The target is a bacterial Roadblock/LAMTOR2 domain-containing protein. The site considered here is a methionine-rich stretch of β-strands, bordered by helices and loops that include both ends of the chain.

The target sequence is: MSLDAQITAAMASVPECIAAGYVDMSTGMLMSVRTLETHPQEVLDMVAAATADLFQGPTVSEIERRFKRERGLPPNREIRYFKEMLVLSENLIHVFLRAPSHPDHAAVFVTRRTANVGMVLTKARMSMQALGEAVQGPAAG

The binder is a nanobody (VHH), with this starting sequence: EVQLVESGGGVVQPGGSLRLSCVASRIDYGIYLMAWYRQTPGNQRDWLATINSRGSAKYADSVKGRFTVSRDNAKNTVYLQMNSLRPEDTALYYCRDKAHDYWGQGTLVTVSS

Structure prediction before any mutation:
Amino acid sequence: MSLDAQITAAMASVPECIAAGYVDMSTGMLMSVRTLETHPQEVLDMVAAATADLFQGPTVSEIERRFKRERGLPPNREIRYFKEMLVLSENLIHVFLRAPSHPDHAAVFVTRRTANVGMVLTKARMSMQALGEAVQGPAAG
Amino acid sequence: EVQLVESGGGVVQPGGSLRLSCVASRIDYGIYLMAWYRQTPGNQRDWLATINSRGSAKYADSVKGRFTVSRDNAKNTVYLQMNSLRPEDTALYYCRDKAHDYWGQGTLVTVSS
């Protein structure tokens, strides 16, 4: 099943979900996105860039560098500390999940604030395996 | 199985133009994120441009304004239009399916008098 189809299925599985997206954080670009309402491409591109900043921006990279130094780890060791982010606004729940199988990928889910946050997180996490498999390269033929 | 085949390389004079093509063959998945790279002997591959399935593109500063990436989804093809070519653009040019981390074999561009 394609990434577009898996994003659509993930959006349907998450309670009161109004948008779902899959981002390559190394480029800050959307790979797939579904929303209930049409949005300008520029807005969708900004969400992808913001997702990359949240997980891998300059401030986050400095935090990771400091933790590596305090633990005596080499500065070039690849450590990704932030795996999941839950952001509650007045009207929305935003869930950002780093893909377990693709460390530079993240999924984003946006739901209404009235959704049960525990169920939103559970369903979002459950969708990550299928999303990862959809972006998996083809098996050797 | 995904295969990426670059074409359109050749010899061109400084100031000239070339258009490279990258044709993707695949089974039942989309081309979500495609990138162009180039490599000179003894160096690592340099990123040039990336385009997503929706047509949004990003460019390296070294080629911004001279190179344009585009795509034709009906043909599973991504293009790199290279204008105002310079001798330092001489390289082996690769396309990459960044979503699936798959590389083509490359097409050679030589810019010389």
């Amino acid at each position: 099943m394609s990434l577009d189809a898996q994003i659509t299925a993930a959006m349907a599985s998450v309670p009161e979900c109004i948008a779902a997206g899959y981002v390559d954080m190394s480029t800050g670009m959307l790979m797939s996105v579904r929303t209930l309402e049409t949005h300008p491409q520029e807005v969708l591109d900004m969400v992808a860039a913001a997702t990359a900043d949240l997980f891998q921006g300059p401030t986050v990279s400095e935090i990771e560098r400091r933790f590596k130094r305090e633990r005596g780890l080499p500065p070039n060791r690849e450590i990704r500390y932030f795996k999941e982010m839950l952001v509650l606004s007045e009207n929305l729940i935003h869930v950002f999940l780093r893909a377990p199988s693709h460390p530079d990928h993240a999924a984003v889910f946006v739901t209404r604030r009235t959704a049960n946050v525990g169920m939103v997180l559970t369903k979002a996490r459950m969708s990550m395996q299928a999303l990862g498999e959809a972006v998996q390269g083809p098996a050797a033929g | 199985e995904v295969q990426l085949v670059e074409s359109g390389g050749g010899v061109v004079q400084p100031g000239g133009s070339l258009r490279l093509s990258c044709v993707a063959s695949r089974i039942d998945y989309g081309i979500y994120l495609m990138a162009w790279y180039r490599q000179t002997p003894g160096n690592q591959r340099d990123w040039l441009a990336t385009i997503n399935s929706r047509g949004s593109a990003k460019y390296a500063d070294s080629v911004k304004g001279r190179f344009t990436v585009s795509r034709d989804n009906a043909k599973n093809t991504v293009y790199l239009q290279m204008n105002s070519l310079r001798p330092e653009d001489t390289a082996l040019y690769y396309c990459r399916d960044k979503a699936h981390d798959y590389w083509g074999q490359g097409t050679l561009v030589t810019v010389s008098s």

Residues are numbered sequentially along each chain, not by an antibody scheme. Nothing here rests on measurement, as every structure and outcome is predicted. Each design makes one or two swaps in the binder, beginning from the best design so far.

The first swap is Leu33→Phe in CDR1, where the leucine rests against target Asp24, Met29 and Met31. Our model suggests that it severely hinders recognition of the target. No reliable binding mode emerges, perhaps because the rigid ring is too large for the space beside the methionines.

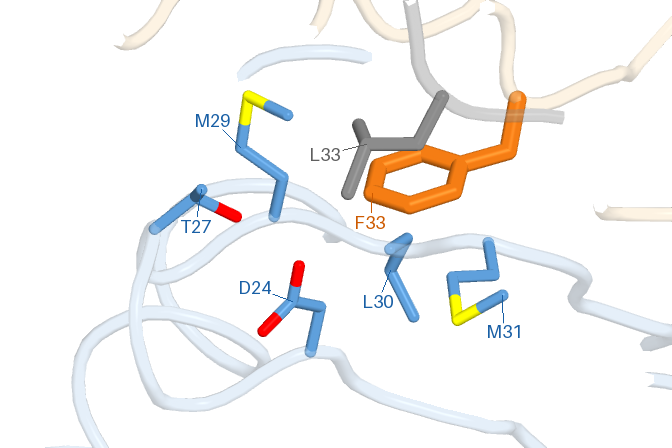
Leu33→Phe is shown with the old side chain in gray, the new one in orange, and target residues including Asp24, Met29 and Met31 in blue. Dashes in these pictures mark polar contacts in a single prediction; the description keeps to bonds found in a majority of the models.

Asn52→Ile and Arg54→Glu come together in CDR2. Asn52 touches target Met29 and hydrogen-bonds to the Leu30 backbone, while Arg54 lies against target Val33 and Gln41, bonding to the latter. This variant should bind far less tightly than the starting design. It cannot be placed with confidence; a lost backbone bond or an acid near target Asp45 could be responsible.

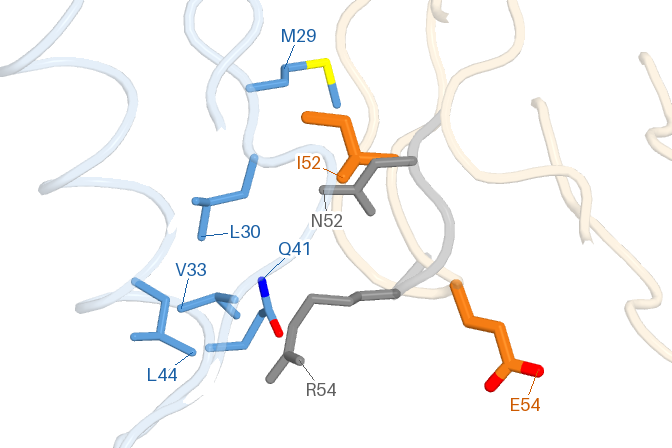
Asn52→Ile and Arg54→Glu are overlaid on the earlier pose, beside target Met29, Leu30 and Gln41.

Arg54→Ile replaces the same arginine, accompanied by Ala57→Thr at a position that only grazes target Met29. Relative to the starting design, the pair is predicted to strengthen the association, and both swaps are carried forward. Ile54 settles against target Gln41 and Leu44, although binder Lys98 loses its salt bridge to target Asp24 and its hydrogen bond to Ser26. Nonpolar contact with the helix may explain the gain, but neither swap is tested alone.

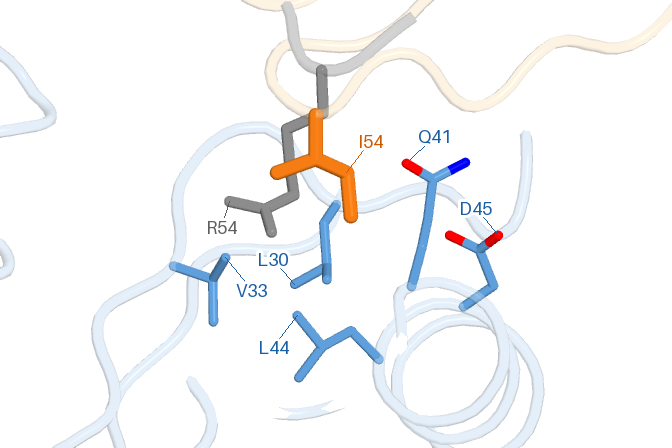
Arg54→Ile is shown with target Val33, Gln41 and Leu44.

In CDR3, Ala99→Thr enlarges a residue that touches target Met31. In essence, the swap pushes predicted binding upward, and it is retained. Thr99 reaches target Val135 as well as Met31, binder Lys98 regains both lost interactions, and binder His100 bonds to the backbone of target Ala134. The branched side chain probably fills a gap and steadies the loop.

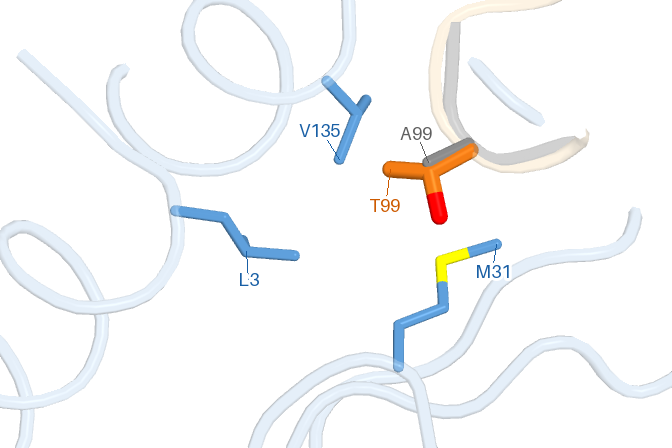
Ala99→Thr is shown among target Leu3, Met31 and Val135.

Leu33→Asn puts an amide in place of the leucine that meets target Asp24, Met29 and Met31. The model suggests that this greatly impairs recognition. The complex has no dependable arrangement. Since asparagine is close to leucine in size, the likely problem is a polar group facing the methionines.

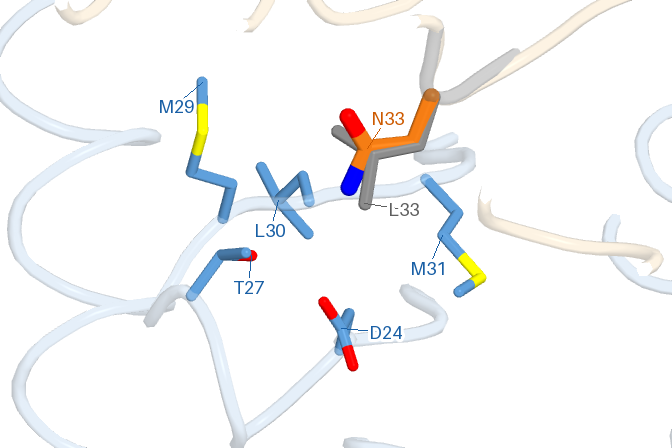
Leu33→Asn is superimposed on the earlier pose, near target Asp24, Met29 and Met31.

Tyr32→Phe and Ser53→Ala each remove a hydroxyl. Tyr32 bonds to the backbone of target Leu3 and Asp4 and contacts both, along with Met31 and Ser32; Ser53 bonds to the target Met31 backbone. The variant should bind much less tightly than the best design so far. Phe32 preserves most of the packing and Ala53 only brushes the strand. All these backbone bonds disappear, which plausibly accounts for the loss.

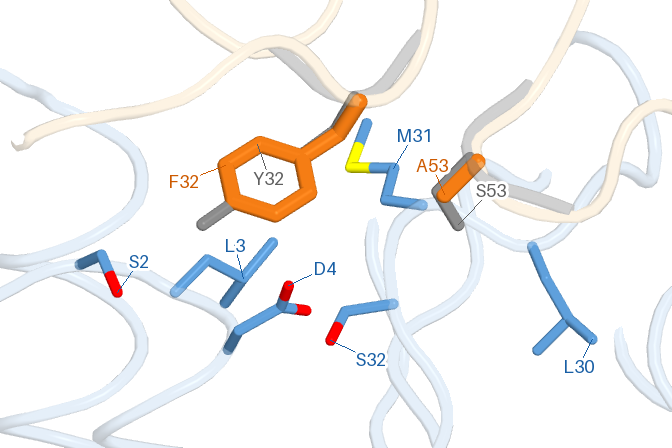
Tyr32→Phe and Ser53→Ala appear with target Leu3, Asp4 and Met31.

Ile54→Val shortens the residue lying on target Gln41 and Leu44, while Thr57→Asn changes one that scarcely reaches target Met29. Relative to the best design so far, the modelled association weakens sharply. Val54 only skims Gln41, and Asn57 remains peripheral, so reduced contact with the helix is the likelier cause.

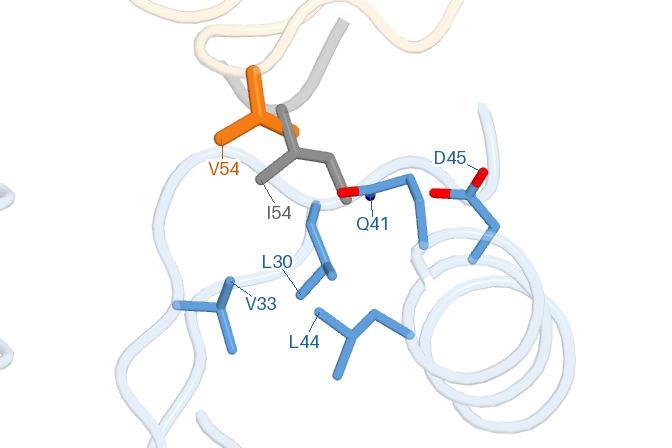
Ile54→Val is shown beside target Gln41, Leu44 and Asp45.

Tyr32→Ser and Asn52→Gln alter two residues that bond to the target backbone, the first at Leu3 and Asp4 and the second at Leu30. Together they push predicted binding steeply downward. No trustworthy pose is found. Serine presumably lacks the reach of tyrosine, and glutamine may carry its amide too far.

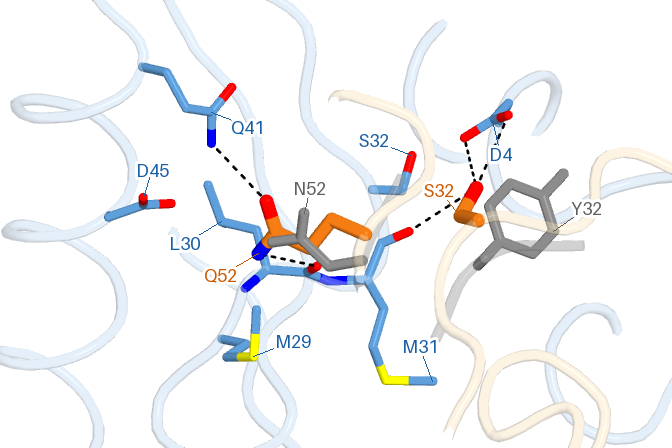
Tyr32→Ser and Asn52→Gln appear with target Asp4, Met29, Leu30 and Met31.

Gly30→Asp changes a CDR1 residue with no stable target contact. It comes with Tyr102→Met in CDR3, where the tyrosine lies on target Gly137 and Pro138 and bonds to the proline's backbone. Our model suggests that the pair enhances recognition, and both swaps are kept. Asp30 grazes target Ser2, Met102 rests on Pro138, and binder Lys98 loses its bond to target Ser26. These contacts do not explain the improvement.

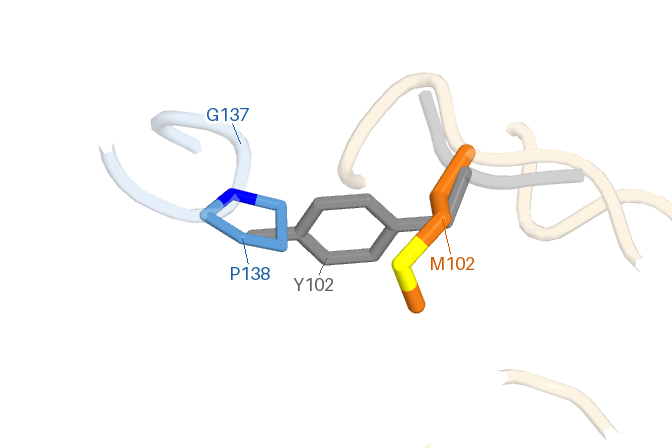
Tyr102→Met is shown with target Gly137 and Pro138.

Ile54→Leu and Thr99→Asp replace residues that touch target Gln41 and Leu44, and target Met31 and Val135, respectively. This variant is expected to bind far less tightly than the best design so far. Leu54 shifts to target Leu30 and Val33. Asp99 bonds to target His105 but approaches target Asp24, and binder Tyr32 loses its hold on target Asp4. Charge repulsion and displaced packing may outweigh the new backbone bonds made by binder His100.

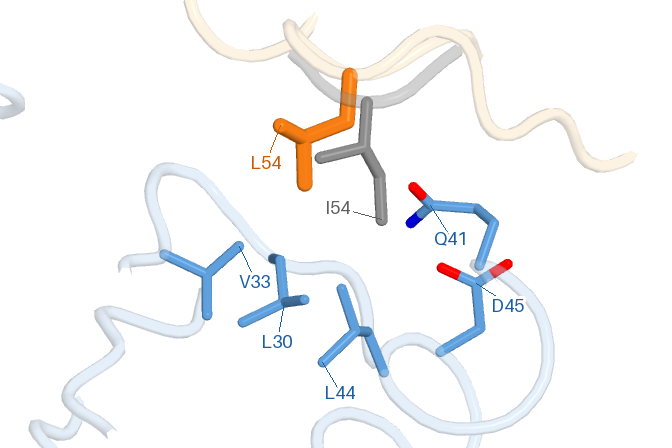
Ile54→Leu is shown among target Leu30, Val33, Gln41 and Leu44.

Tyr32→Ile and Asn52→Pro revisit the residues bonded to the backbone of target Leu3, Asp4 and Leu30. Compared with the best design so far, the computed association is much weaker. Ile32 still touches target Leu3 and Met31, and Pro52 touches Met29, but the hydrogen bonds are gone. Binder Ile54 also leaves the helix, suggesting that the disturbance spreads along CDR2.

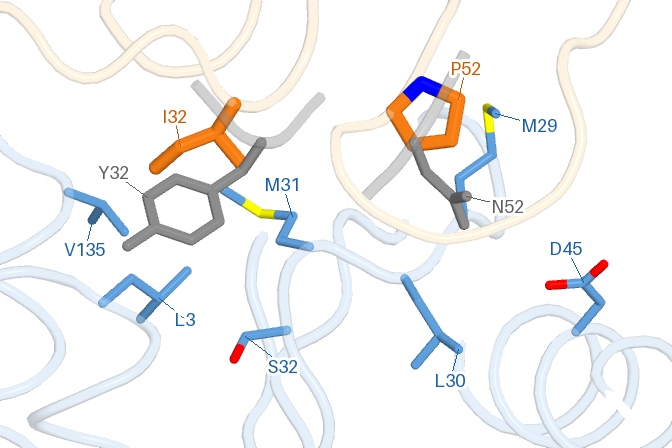
Tyr32→Ile and Asn52→Pro appear with target Leu3, Met29, Leu30 and Met31.

Leu33→Lys changes the residue lying over target Asp24, Met29 and Met31, and Ser53→Ile changes the one bonded to the Met31 backbone. The pair drives predicted binding far downward. The binder's placement becomes uncertain. Despite the nearby aspartate, burying a charge against methionines is probably costly, and isoleucine has no hydroxyl to offer the backbone.

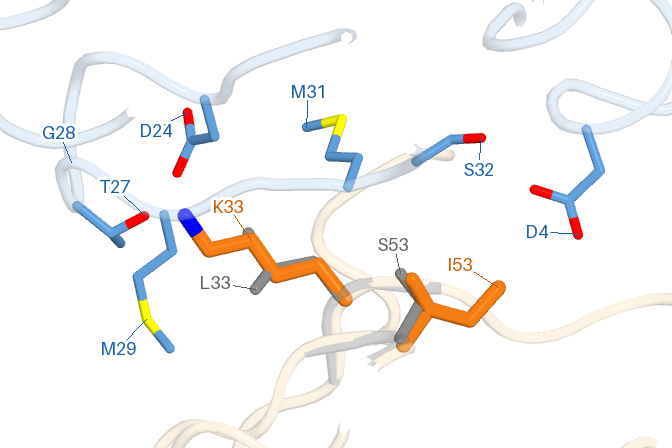
Leu33→Lys and Ser53→Ile are overlaid on the earlier pose, with target Asp24, Met29 and Met31.

Ile54→Arg restores the original residue beside target Gln41 and Leu44, while Ser56→Lys replaces a serine bonded to target Gln41 and Asp45. The model suggests that this hinders recognition. Arg54 bonds to Gln41 and forms a salt bridge with Asp45, and Lys56 leans on target Met29 and Asp45. The salt bridge apparently fails to repay the loss of the isoleucine's packing and the serine's bonds.

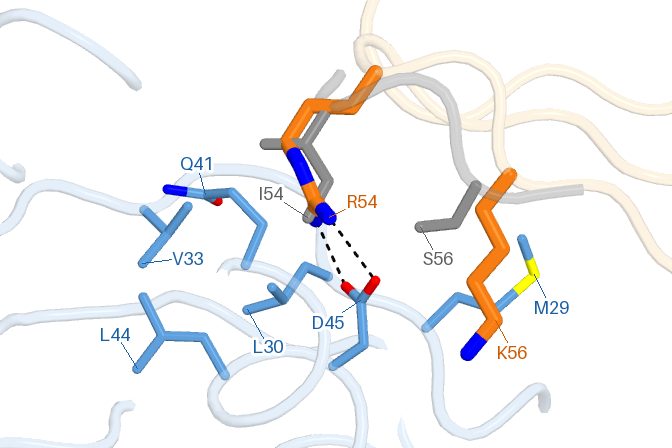
Ile54→Arg and Ser56→Lys are shown with target Met29, Gln41, Leu44 and Asp45.

Ile54→Ser makes the contact with target Gln41 and Leu44 polar, while Thr99→Val removes a hydroxyl beside target Met31 and Val135. The variant should bind much more loosely than the best design so far. Ser54 bonds to Gln41 but misses Leu44, and Val99 keeps the threonine's partners. Elsewhere, binder Tyr32 leaves target Met31, and binder Ser56 and His100 lose their bonds to target Gln41 and Ala134, respectively. Either swap could underlie this loosening.

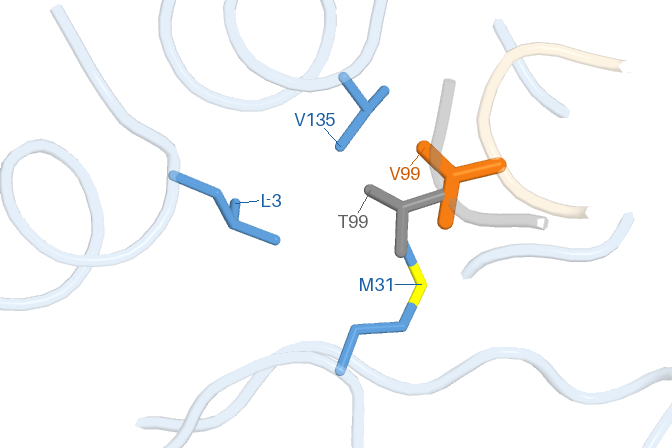
Thr99→Val is shown among target Leu3, Met31 and Val135.

Leu33→Thr shortens the side chain on target Asp24, Met29 and Met31, and Lys98→His replaces a lysine that now rests on target Thr27. Relative to the best design so far, the pair is predicted to weaken the association greatly. No convincing complex forms in the model. Threonine may be too short and polar to cover the methionines, although the histidine could also contribute.

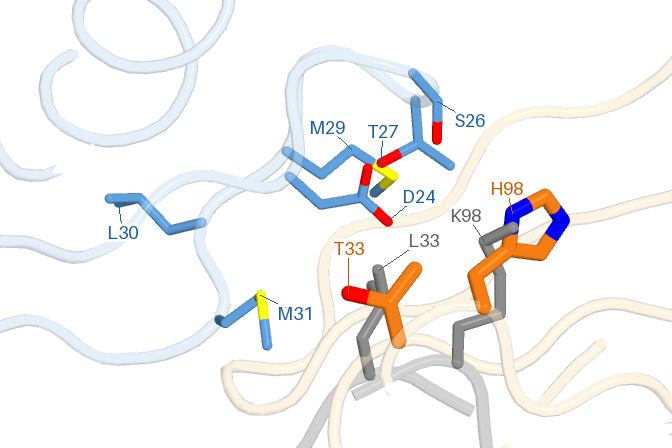
Leu33→Thr and Lys98→His appear with target Asp24, Thr27, Met29 and Met31.

The best design overall carries Gly30→Asp, Arg54→Ile, Ala57→Thr, Ala99→Thr and Tyr102→Met. It is predicted to bind far better than the starting nanobody, with a confidently modelled interface.

Its sequence is: EVQLVESGGGVVQPGGSLRLSCVASRIDYDIYLMAWYRQTPGNQRDWLATINSIGSTKYADSVKGRFTVSRDNAKNTVYLQMNSLRPEDTALYYCRDKTHDMWGQGTLVTVSS

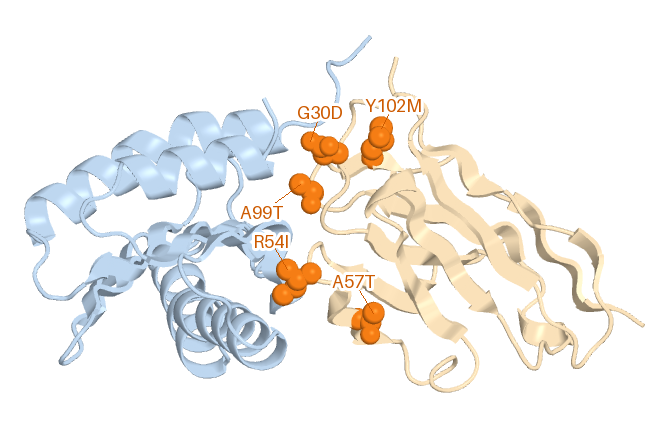
The whole final complex is shown with the target in pale blue, the binder in pale orange, and side chains that differ from the start as orange spheres.

The predictions favor a binder that covers target Met29 and Met31 with closely fitting side chains and hydrogen-bonds to the surrounding backbone. Binder Leu33 is the clearest preference, since an aromatic or a polar replacement alone is enough to unsettle the modelled complex. Around it, binder Tyr32, Asn52 and Ser53 supply backbone bonds, and Ser56 bonds to target Gln41 and Asp45. Every design that changes one of these four fares worse, though always with two swaps at once.

Toward the edges, the predictions favor isoleucine at binder position 54, against target Gln41 and Leu44, again on the evidence of paired swaps. They also favor threonine at position 99, spanning target Met31 and Val135. Binder Asp30, Thr57 and Met102 belong to improved designs, but their individual value is unresolved. The changes to avoid appear to be bulk or polarity at position 33, an acid near target Asp24, and the removal of groups that bond to the backbone at the center of the site.